# Side-chain changes in a nanobody directed at a PIN-family toxin

A phenylalanine projecting from a helix marked the binding site on the target, a putative bacterial toxin-antitoxin system toxin component of the PIN family. The binder was a 116-residue nanobody. All structures were modelled, and computation, not experiment, decided whether each change strengthened, weakened or maintained binding.

Target sequence: MKIVLDTNVLISSFLGTGNPRKIIDLWKNGEITLCLSREILQEYFKVLQRLSLTGEKELEEIAQLFATGYHTLFVNQPKNIKINLKNQEDIKLFECAFELKADLIVSGDKSVLNVREYFAIKVLSPTQFIDLYQKKLK

Starting nanobody sequence: QVQLQESGGGLVQAGGSLRLSCVASGRTEGIFTDVWFRQAPGKERKFVAAIGFTFTLYAESVKGRFTISRDNAKNTVHLQMNSLKPEDTAVYYCHSTDYDLGPGYWGKGTQVTVSS

The two are predicted to dock like this:
Amino acid sequence: MKIVLDTNVLISSFLGTGNPRKIIDLWKNGEITLCLSREILQEYFKVLQRLSLTGEKELEEIAQLFATGYHTLFVNQPKNIKINLKNQEDIKLFECAFELKADLIVSGDKSVLNVREYFAIKVLSPTQFIDLYQKKLK
Amino acid sequence: QVQLQESGGGLVQAGGSLRLSCVASGRTEGIFTDVWFRQAPGKERKFVAAIGFTFTLYAESVKGRFTISRDNAKNTVHLQMNSLKPEDTAVYYCHSTDYDLGPGYWGKGTQVTVSS
């Protein structure tokens, strides 16, 4: 299963043990593949660098996994797409997902979730993703 | 194919300094993240520092003492290691990820030994 993960879900995974954390744990275990573009990866590293100033040791583990390309698919500059979004910075999620043929975009942001679907790519919340993934295991 | 070679390891007294280098050959255009790892005897390989196109990251245990840098013209990554401690004793490996090509590449490692 190939997903594009909104950066806010990554941030949330460090703040608690809820569904954002479960998604990161699935990735660390090799159960899902993260789809990345240059812009998304840069945003991830900016967040990891900022959060590393807090001294959390789990951040080192996650940072090295991204730095070594662990269980990821990558596109440098995906093709531009036409999509009407309130926040233009969210377009990169859909461009990455479309170029790499991701199955899902996972985000907690209402403006992203309101798209619901872009071609064959579904937009799910962390809770919706975990519910879907747990049903698939059965 | 990318080949990586570390150098600059050796024996040093606690409080001393070393500068490690990692030279990449066969490296062409791409987006690279370069990482230093270290492995002490009988332990798992541990992250030390990473450098990419717009960022650097450090393990907490080395922050403020080690500095990663990159000379893209020479395809060389450096690790400046200051205020060395016996617990820094390890084999140091460089790793390079070209995100376009998939799996990264490892060097053969260089031994660093810090005596008390």

Residues were numbered sequentially along each chain, without an antibody numbering scheme. Initially, the nanobody's CDR2 loop lay against that phenylalanine, target Phe45, while CDR1 and CDR3 reached target Ala67, Thr68 and Phe74. Each step changed nanobody residues in the working design, the best so far, and was compared with it.

## Step 1: Thr97 to Glu, Asp100 to Met

In CDR3, Thr97 rested on target Thr68 and hydrogen-bonded to the backbone of Ala67 and Thr68, while Asp100 only grazed target Phe74 and Asn76. Predicted affinity decreased sharply when they became Glu and Met. No reliable complex was obtained, possibly because a long carboxylate fitted poorly where a small hydroxyl had met the backbone.

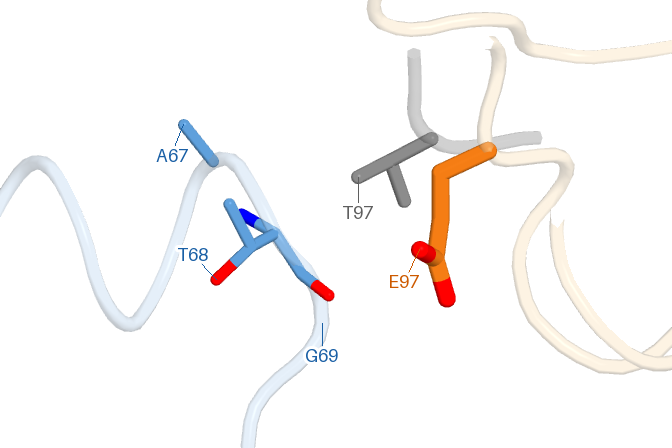
Thr97 to Glu near target Ala67, Thr68 and Gly69, with the old side chain gray, the new one orange and target residues blue. Each close-up shows one of several predicted models, with close polar atoms joined by dashes; the description keeps to bonds found in a majority of the models.

## Step 2: Phe53 to Leu, Tyr99 to Ser

Phe53 in CDR2 lay against target Arg38 and Gln42. Tyr99 in CDR3 contacted target Leu41, Gly69 and Phe74 and hydrogen-bonded to the backbone of Phe66 and Ala67. With Leu and Ser in their places, predicted affinity was much lower. The binding mode was uncertain, but losing both rings probably removed substantial packing surface.

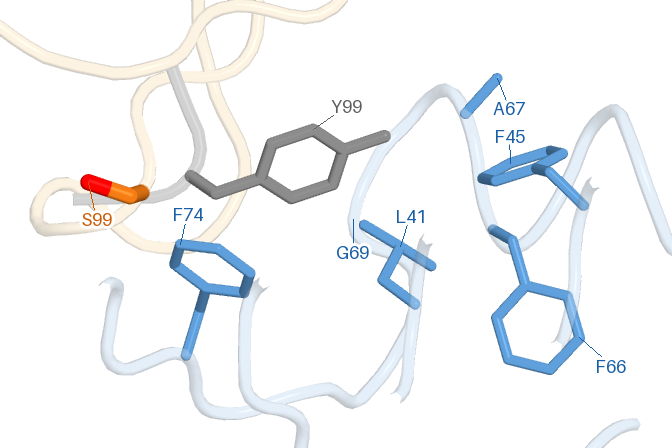
Tyr99 to Ser near target Leu41, Phe66, Ala67 and Phe74.

## Step 3: Phe55 to Leu, Leu57 to Glu

Both CDR2 residues touched target Phe45, and Leu57 also met Gln49. Substituting Leu and Glu, respectively, caused a large decrease in predicted affinity. The complex could not be modelled with confidence; a charge beside the target's ring may have been costly.

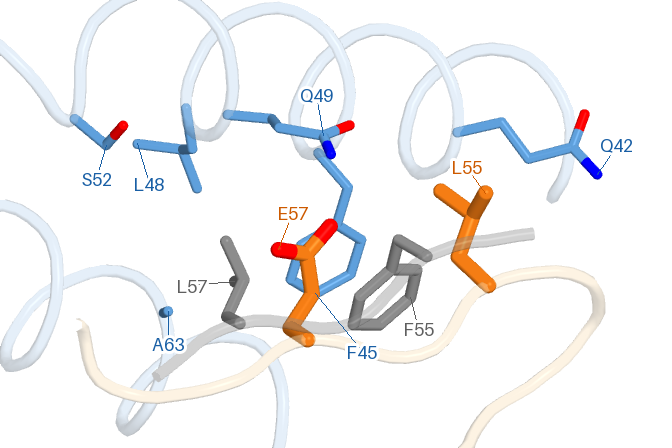
Phe55 to Leu and Leu57 to Glu around target Phe45, Leu48 and Gln49.

## Step 4: Phe55 to Tyr, Leu57 to Ile

The same pair, flanking target Phe45, became Tyr and Ile. Predicted affinity increased greatly, and this variant became the working design.

Tyr55 contacted target Phe45, Lys46 and Gln49, while Ile57 met Phe45, Leu48 and Ala63. Nanobody Thr33 and Phe53 also gained contact with target Phe45, and Phe53 reached Leu41. A hydroxyl-bearing ring plausibly suited the polar rim, and a branched aliphatic side chain the nonpolar patch, although their contributions were not separated.

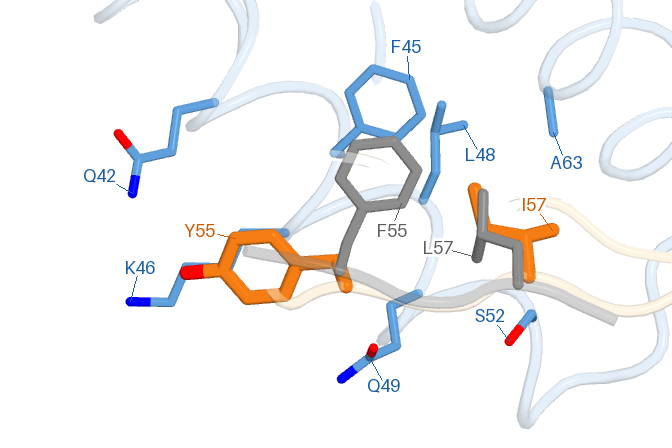
Phe55 to Tyr and Leu57 to Ile beside target Phe45, Lys46, Leu48, Gln49 and Ala63.

## Step 5: Thr33 to Asn, Phe53 to Trp, Ala59 to Val

Thr33 in CDR1 touched target Phe45 and Ala67. In CDR2, Phe53 covered target Arg38, Leu41, Gln42 and Phe45, and Ala59 brushed target Glu60. The Asn, Trp and Val combination had far lower predicted affinity. It gave no dependable structure, though an amide between nonpolar target residues was one possible liability.

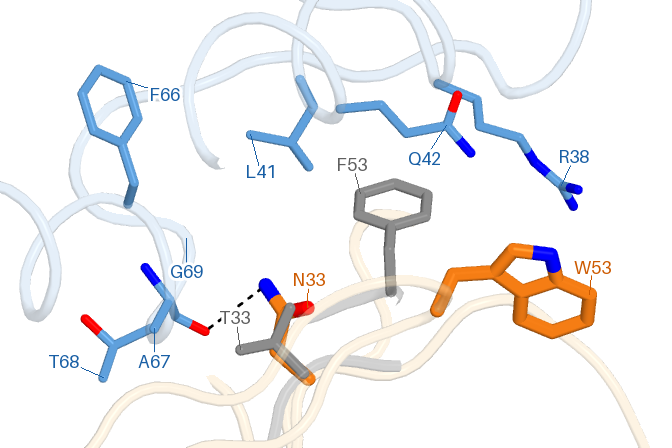
Thr33 to Asn and Phe53 to Trp near target Arg38, Leu41, Gln42 and Ala67.

## Step 6: Gly52 to Trp, Thr54 to Gln, Tyr55 to Ser

Within CDR2, Gly52 and Thr54 made only marginal contact with target Phe45 and Gln49, respectively, whereas Tyr55 spanned Phe45, Lys46 and Gln49. Introducing Trp, Gln and Ser lowered predicted affinity markedly.

Trp52 reached target Arg38, Leu41, Gln42 and Phe45, but nanobody Phe53 lost Leu41 and Phe45. Ser55 retained only target Phe45, and Gln54 remained peripheral. The indole may have crowded its neighbor while serine left the rim uncovered.

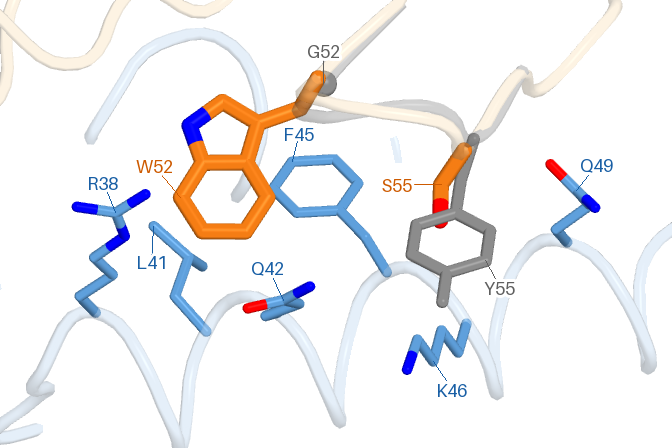
Gly52 to Trp and Tyr55 to Ser near target Arg38, Leu41, Phe45 and Gln49.

## Step 7: Thr33 to Val, Gly52 to Leu, Gly104 to Gln

Thr33 lay against target Phe45 and Ala67, Gly52 scarcely reached Phe45, and Gly104 in CDR3 had no persistent target contact. With Val, Leu and Gln installed, predicted affinity was higher, and all three were carried forward.

Val33 kept threonine's partners, Leu52 packed against target Leu41 and Phe45, and Gln104 lay on target Thr68 and hydrogen-bonded to its backbone. Nanobody Tyr55, Thr56 and Tyr99 gained contacts with target Gln42, Gln49 and Leu36, respectively, while nanobody Val35, Phe37 and Phe53 lost some packing. Fuller nonpolar burial and the added hydrogen bonds probably outweighed those losses.

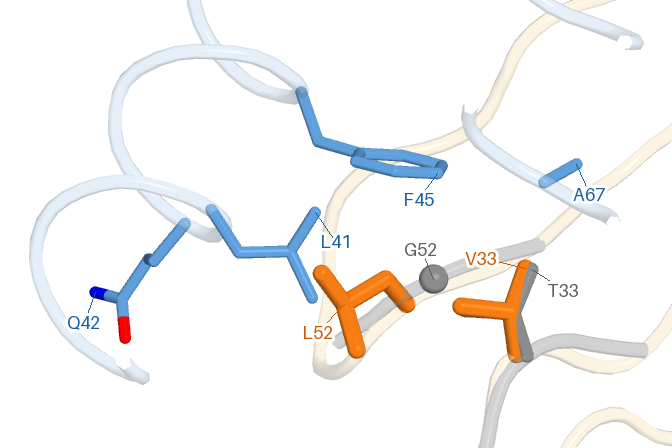
Thr33 to Val and Gly52 to Leu beside target Leu41, Phe45 and Ala67.

## Step 8: Val33 to Asp, Ile57 to Arg, Tyr99 to His

Val33 contacted target Phe45 and Ala67, and Ile57 contacted Phe45, Leu48 and Ala63. Tyr99 now sat among target Leu36, Leu41, Phe66, Gly69 and Phe74, hydrogen-bonded to the Phe66 backbone. Predicted affinity fell steeply with Asp, Arg and His at these positions. No credible arrangement emerged, consistent with the cost of burying charges against nonpolar surface.

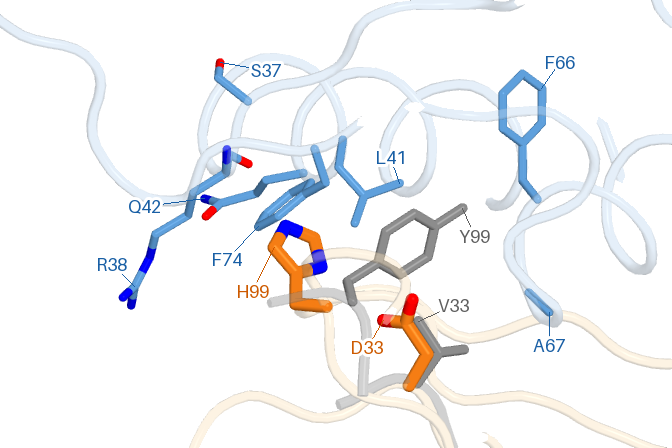
Val33 to Asp and Tyr99 to His, overlaid on the working design's pose, near target Leu41, Phe66, Ala67 and Phe74.

## Step 9: Phe53 to Trp, Thr97 to Val, Tyr99 to Leu

Phe53 touched target Arg38 and Gln42, Thr97 met Thr68 and the Ala67 backbone, and Tyr99 occupied the pocket beside Phe74. Their replacement by Trp, Val and Leu gave a much lower predicted affinity.

Trp53 added target Leu41, but Val97 kept only its packing on Thr68, and Leu99 reached only Phe74. Both CDR3 positions lost their backbone hydrogen bonds, suggesting that hydrophobicity alone was insufficient there.

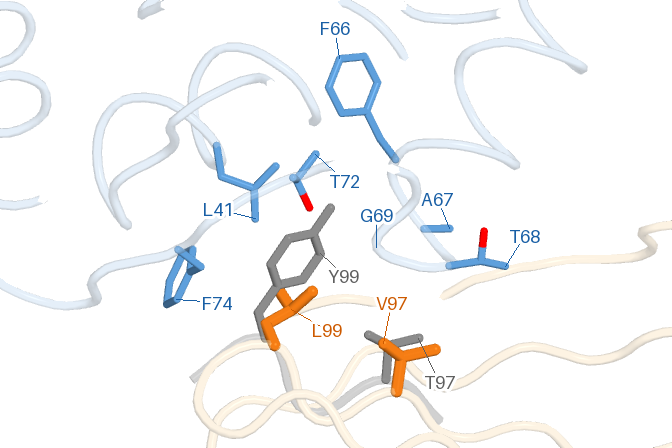
Thr97 to Val and Tyr99 to Leu near target Phe66, Ala67, Thr68 and Phe74.

## Step 10: Leu52 to Arg, Ile57 to Leu

Leu52, on target Leu41 and Phe45, became Arg, and Ile57, on target Phe45, Leu48 and Ala63, reverted to Leu. A large decrease in predicted affinity followed.

Arg52 lost target Leu41 and approached the like-charged Arg38, which nanobody Phe53 no longer contacted. Leu57 kept isoleucine's partners and added target Gln49, so charge repulsion seemed the likelier cause.

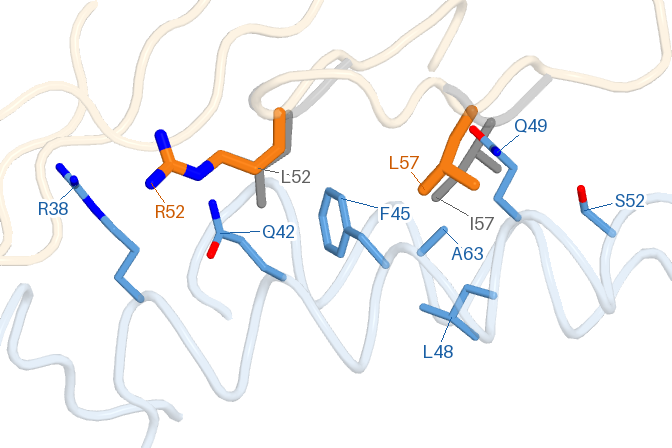
Leu52 to Arg and Ile57 to Leu near target Arg38, Phe45, Leu48 and Ala63.

## Step 11: Ile31 to Tyr, Leu52 to Met, Tyr55 to Asn

Ile31 in CDR1 touched target Arg38, Phe74 and Asn76, Leu52 met Leu41 and Phe45, and Tyr55 spanned Gln42, Phe45, Lys46 and Gln49. Predicted affinity was lower with Tyr, Met and Asn.

Tyr31 gave up target Asn76 but reached Leu41 and hydrogen-bonded to Gln42, and Met52 kept leucine's partners. Asn55 hydrogen-bonded to target Gln49, while nanobody Thr56 lost its side-chain bond to that residue and Phe53 lost Arg38 and Gln42. The new interactions apparently displaced existing ones.

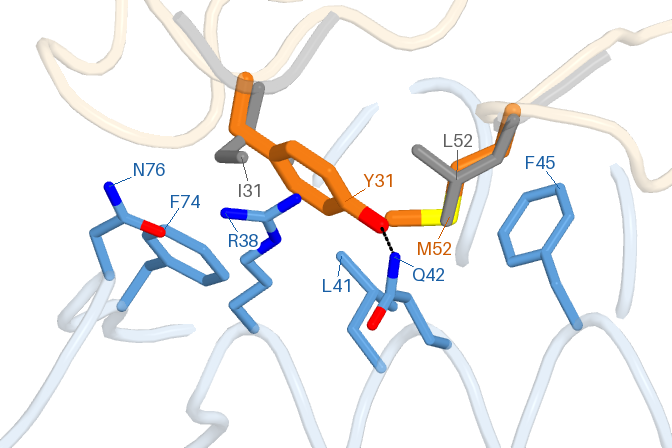
Ile31 to Tyr and Leu52 to Met near target Arg38, Leu41, Gln42, Phe45 and Phe74.

## Step 12: Ile57 to Val, His95 to Asn, Tyr99 to Thr

Ile57 bridged target Phe45, Leu48 and Ala63, His95 in CDR3 rested on target Thr68, and Tyr99 filled its pocket. Shortening them to Val, Asn and Thr decreased predicted affinity considerably.

Val57 lost target Phe45, Asn95 hardly reached Thr68, and Thr99 kept only Leu41 and Phe74, without the backbone bond. The smaller side chains probably left the interface underfilled.

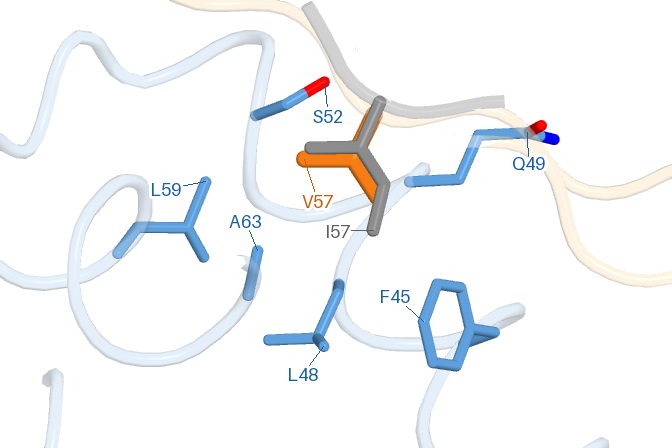
Ile57 to Val near target Phe45, Leu48 and Ala63.

## Step 13: Thr54 to Tyr, Thr56 to Tyr, Thr97 to Trp

In CDR2, Thr54 skimmed target Gln49 and Thr56 hydrogen-bonded to it, while Thr97 engaged target Ala67 and Thr68. With Tyr, Tyr and Trp at these sites, predicted affinity was far lower.

The nanobody shifted, and neither new tyrosine held a stable target contact. Trp97 kept the bond to the target Ala67 backbone and spread over Ala67, Thr68 and Gly69, but nanobody Ile31, Val33 and Phe37 lost contacts. The added bulk may have forced a poorer fit.

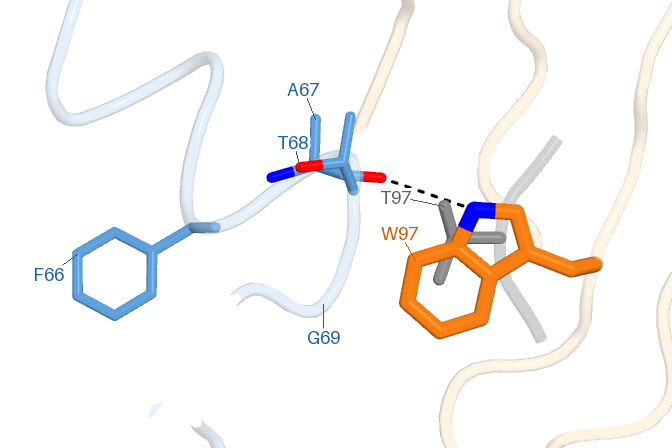
Thr97 to Trp against target Ala67, Thr68 and Gly69.

## Step 14: Phe53 to His, Tyr55 to Asp, Tyr99 to Arg

Phe53 lay on target Arg38 and Gln42, Tyr55 on the rim around Phe45, and Tyr99 in the pocket beside Phe74. Exchanging them for His, Asp and Arg reduced predicted affinity substantially.

His53 only grazed target Gln42. Asp55 hydrogen-bonded to target Gln42 but lost Gln49, and Arg99 bonded to Thr72 while packing only against Phe74. These polar contacts apparently could not replace the lost aromatic packing and backbone bonds.

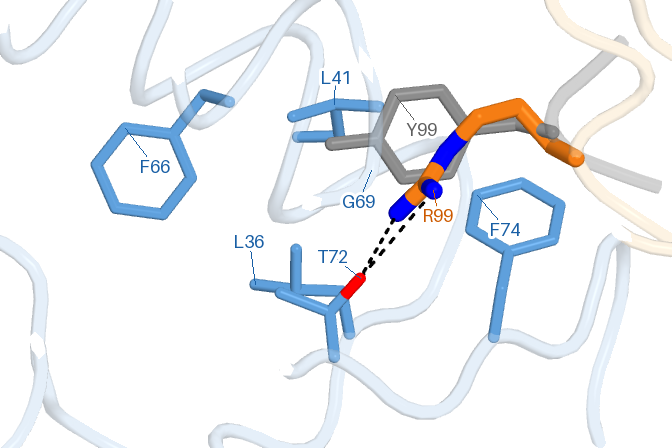
Tyr99 to Arg near target Leu41, Phe66, Thr72 and Phe74.

## Step 15: Ile31 to Leu, Tyr55 to Phe, Tyr99 to Asn

Ile31 and Tyr99 both bordered target Phe74, and Tyr55 spanned Gln42, Phe45, Lys46 and Gln49. The variant bearing Leu31, Phe55 and Asn99 had much lower predicted affinity.

The binding orientation moved. Leu31 made no lasting contact, and Asn99 scarcely met target Phe74, whereas Phe55 kept tyrosine's partners except Gln42. Detachment from the Phe74 side was the likelier problem.

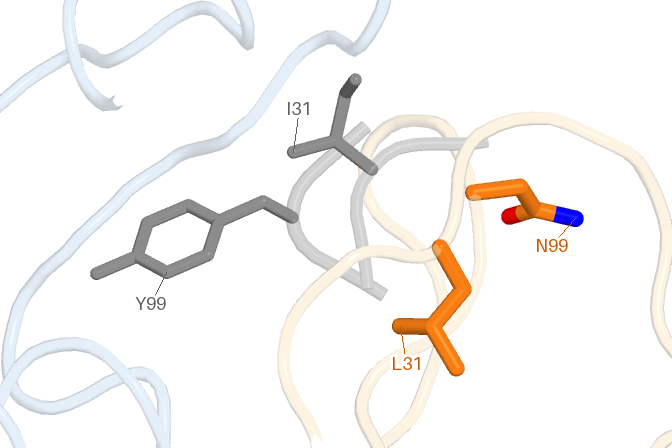
Ile31 to Leu and Tyr99 to Asn, with the old binder overlaid on the new pose and no target residue near enough to draw.

## Step 16: Phe53 to Leu, Ile57 to Arg, Tyr99 to Leu

Phe53 contacted target Arg38 and Gln42, Ile57 the patch at Leu48, and Tyr99 the pocket at Phe74. Predicted affinity decreased greatly with Leu, Arg and Leu. The binding mode was unresolved, but the variant lacked two rings and put a charge at a position facing nonpolar surface.

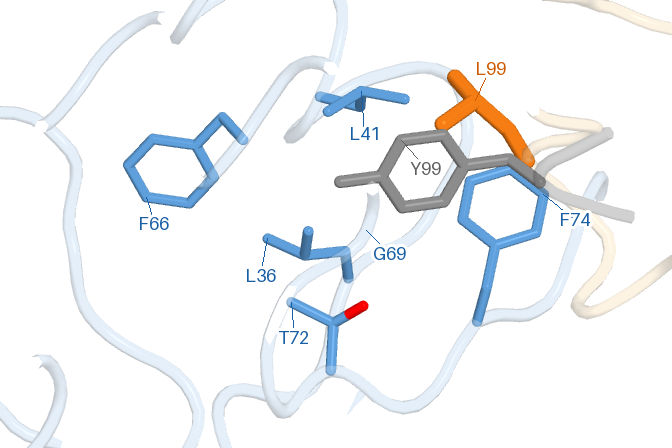
Tyr99 to Leu, overlaid on the working design's pose, near target Leu36, Leu41, Phe66 and Phe74.

## Step 17: Tyr99 to Trp, Asp100 to Tyr

Tyr99 combined pocket packing with a hydrogen bond to the target Phe66 backbone, and Asp100 lightly touched target Phe74 and Asn76. Changing them to Trp and Tyr lowered predicted affinity.

Trp99 contacted target Leu36, Leu41, Gly69, Thr72 and Phe74 but lost Phe66 and the hydrogen bond. Tyr100 rested on target Asn76. A large ring seemed to preserve much of the packing without replacing the tyrosine hydroxyl.

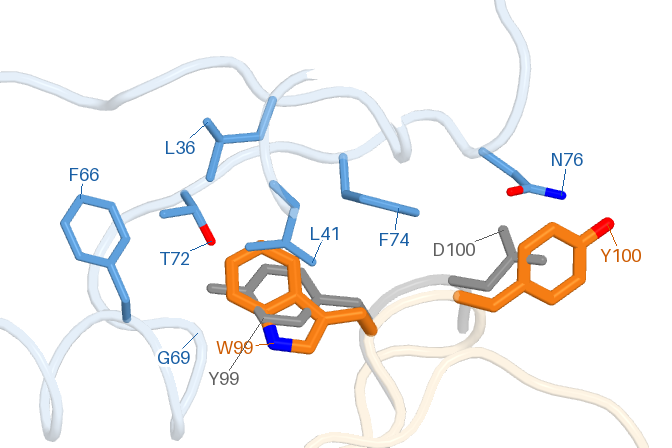
Tyr99 to Trp and Asp100 to Tyr near target Leu41, Phe66, Phe74 and Asn76.

## The resulting design

The best design was that of step 7, combining Thr33 to Val, Gly52 to Leu, Phe55 to Tyr, Leu57 to Ile and Gly104 to Gln. Its predicted affinity was far higher than the starting nanobody's, and its interface was modelled with confidence.

Final nanobody sequence: QVQLQESGGGLVQAGGSLRLSCVASGRTEGIFVDVWFRQAPGKERKFVAAILFTYTIYAESVKGRFTISRDNAKNTVHLQMNSLKPEDTAVYYCHSTDYDLGPQYWGKGTQVTVSS

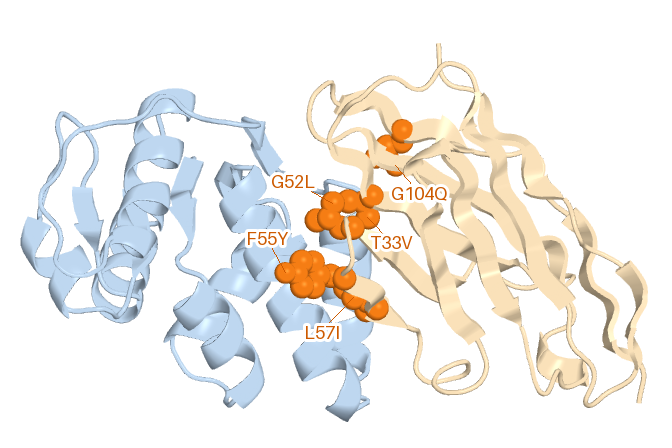
The whole final complex, with the target pale blue, the nanobody pale orange and side chains that differ from the start as orange spheres.

## What the predictions favored at this site

Because changes came in groups, preferences at individual positions remained inferences. The predictions favored enclosing target Phe45 with medium-sized aliphatic side chains, nanobody Val33, Leu52 and Ile57, and covering its polar rim with the rings of Phe53 and Tyr55. Nanobody Thr56 added hydrogen bonds to target Gln49.

Beside target Phe74, they favored nanobody Ile31 and especially Tyr99, which both filled the pocket and bonded to the target backbone; every variant that replaced this tyrosine had lower predicted affinity. Around target Ala67 and Thr68, they favored nanobody His95 for packing, with Thr97 and Gln104 as uncharged backbone hydrogen-bond partners.

The predictions argued against charges at nanobody positions 33 and 57, a positive charge at 52 near target Arg38, smaller side chains at 55, 57 or 99, and tryptophan at 52 or 97.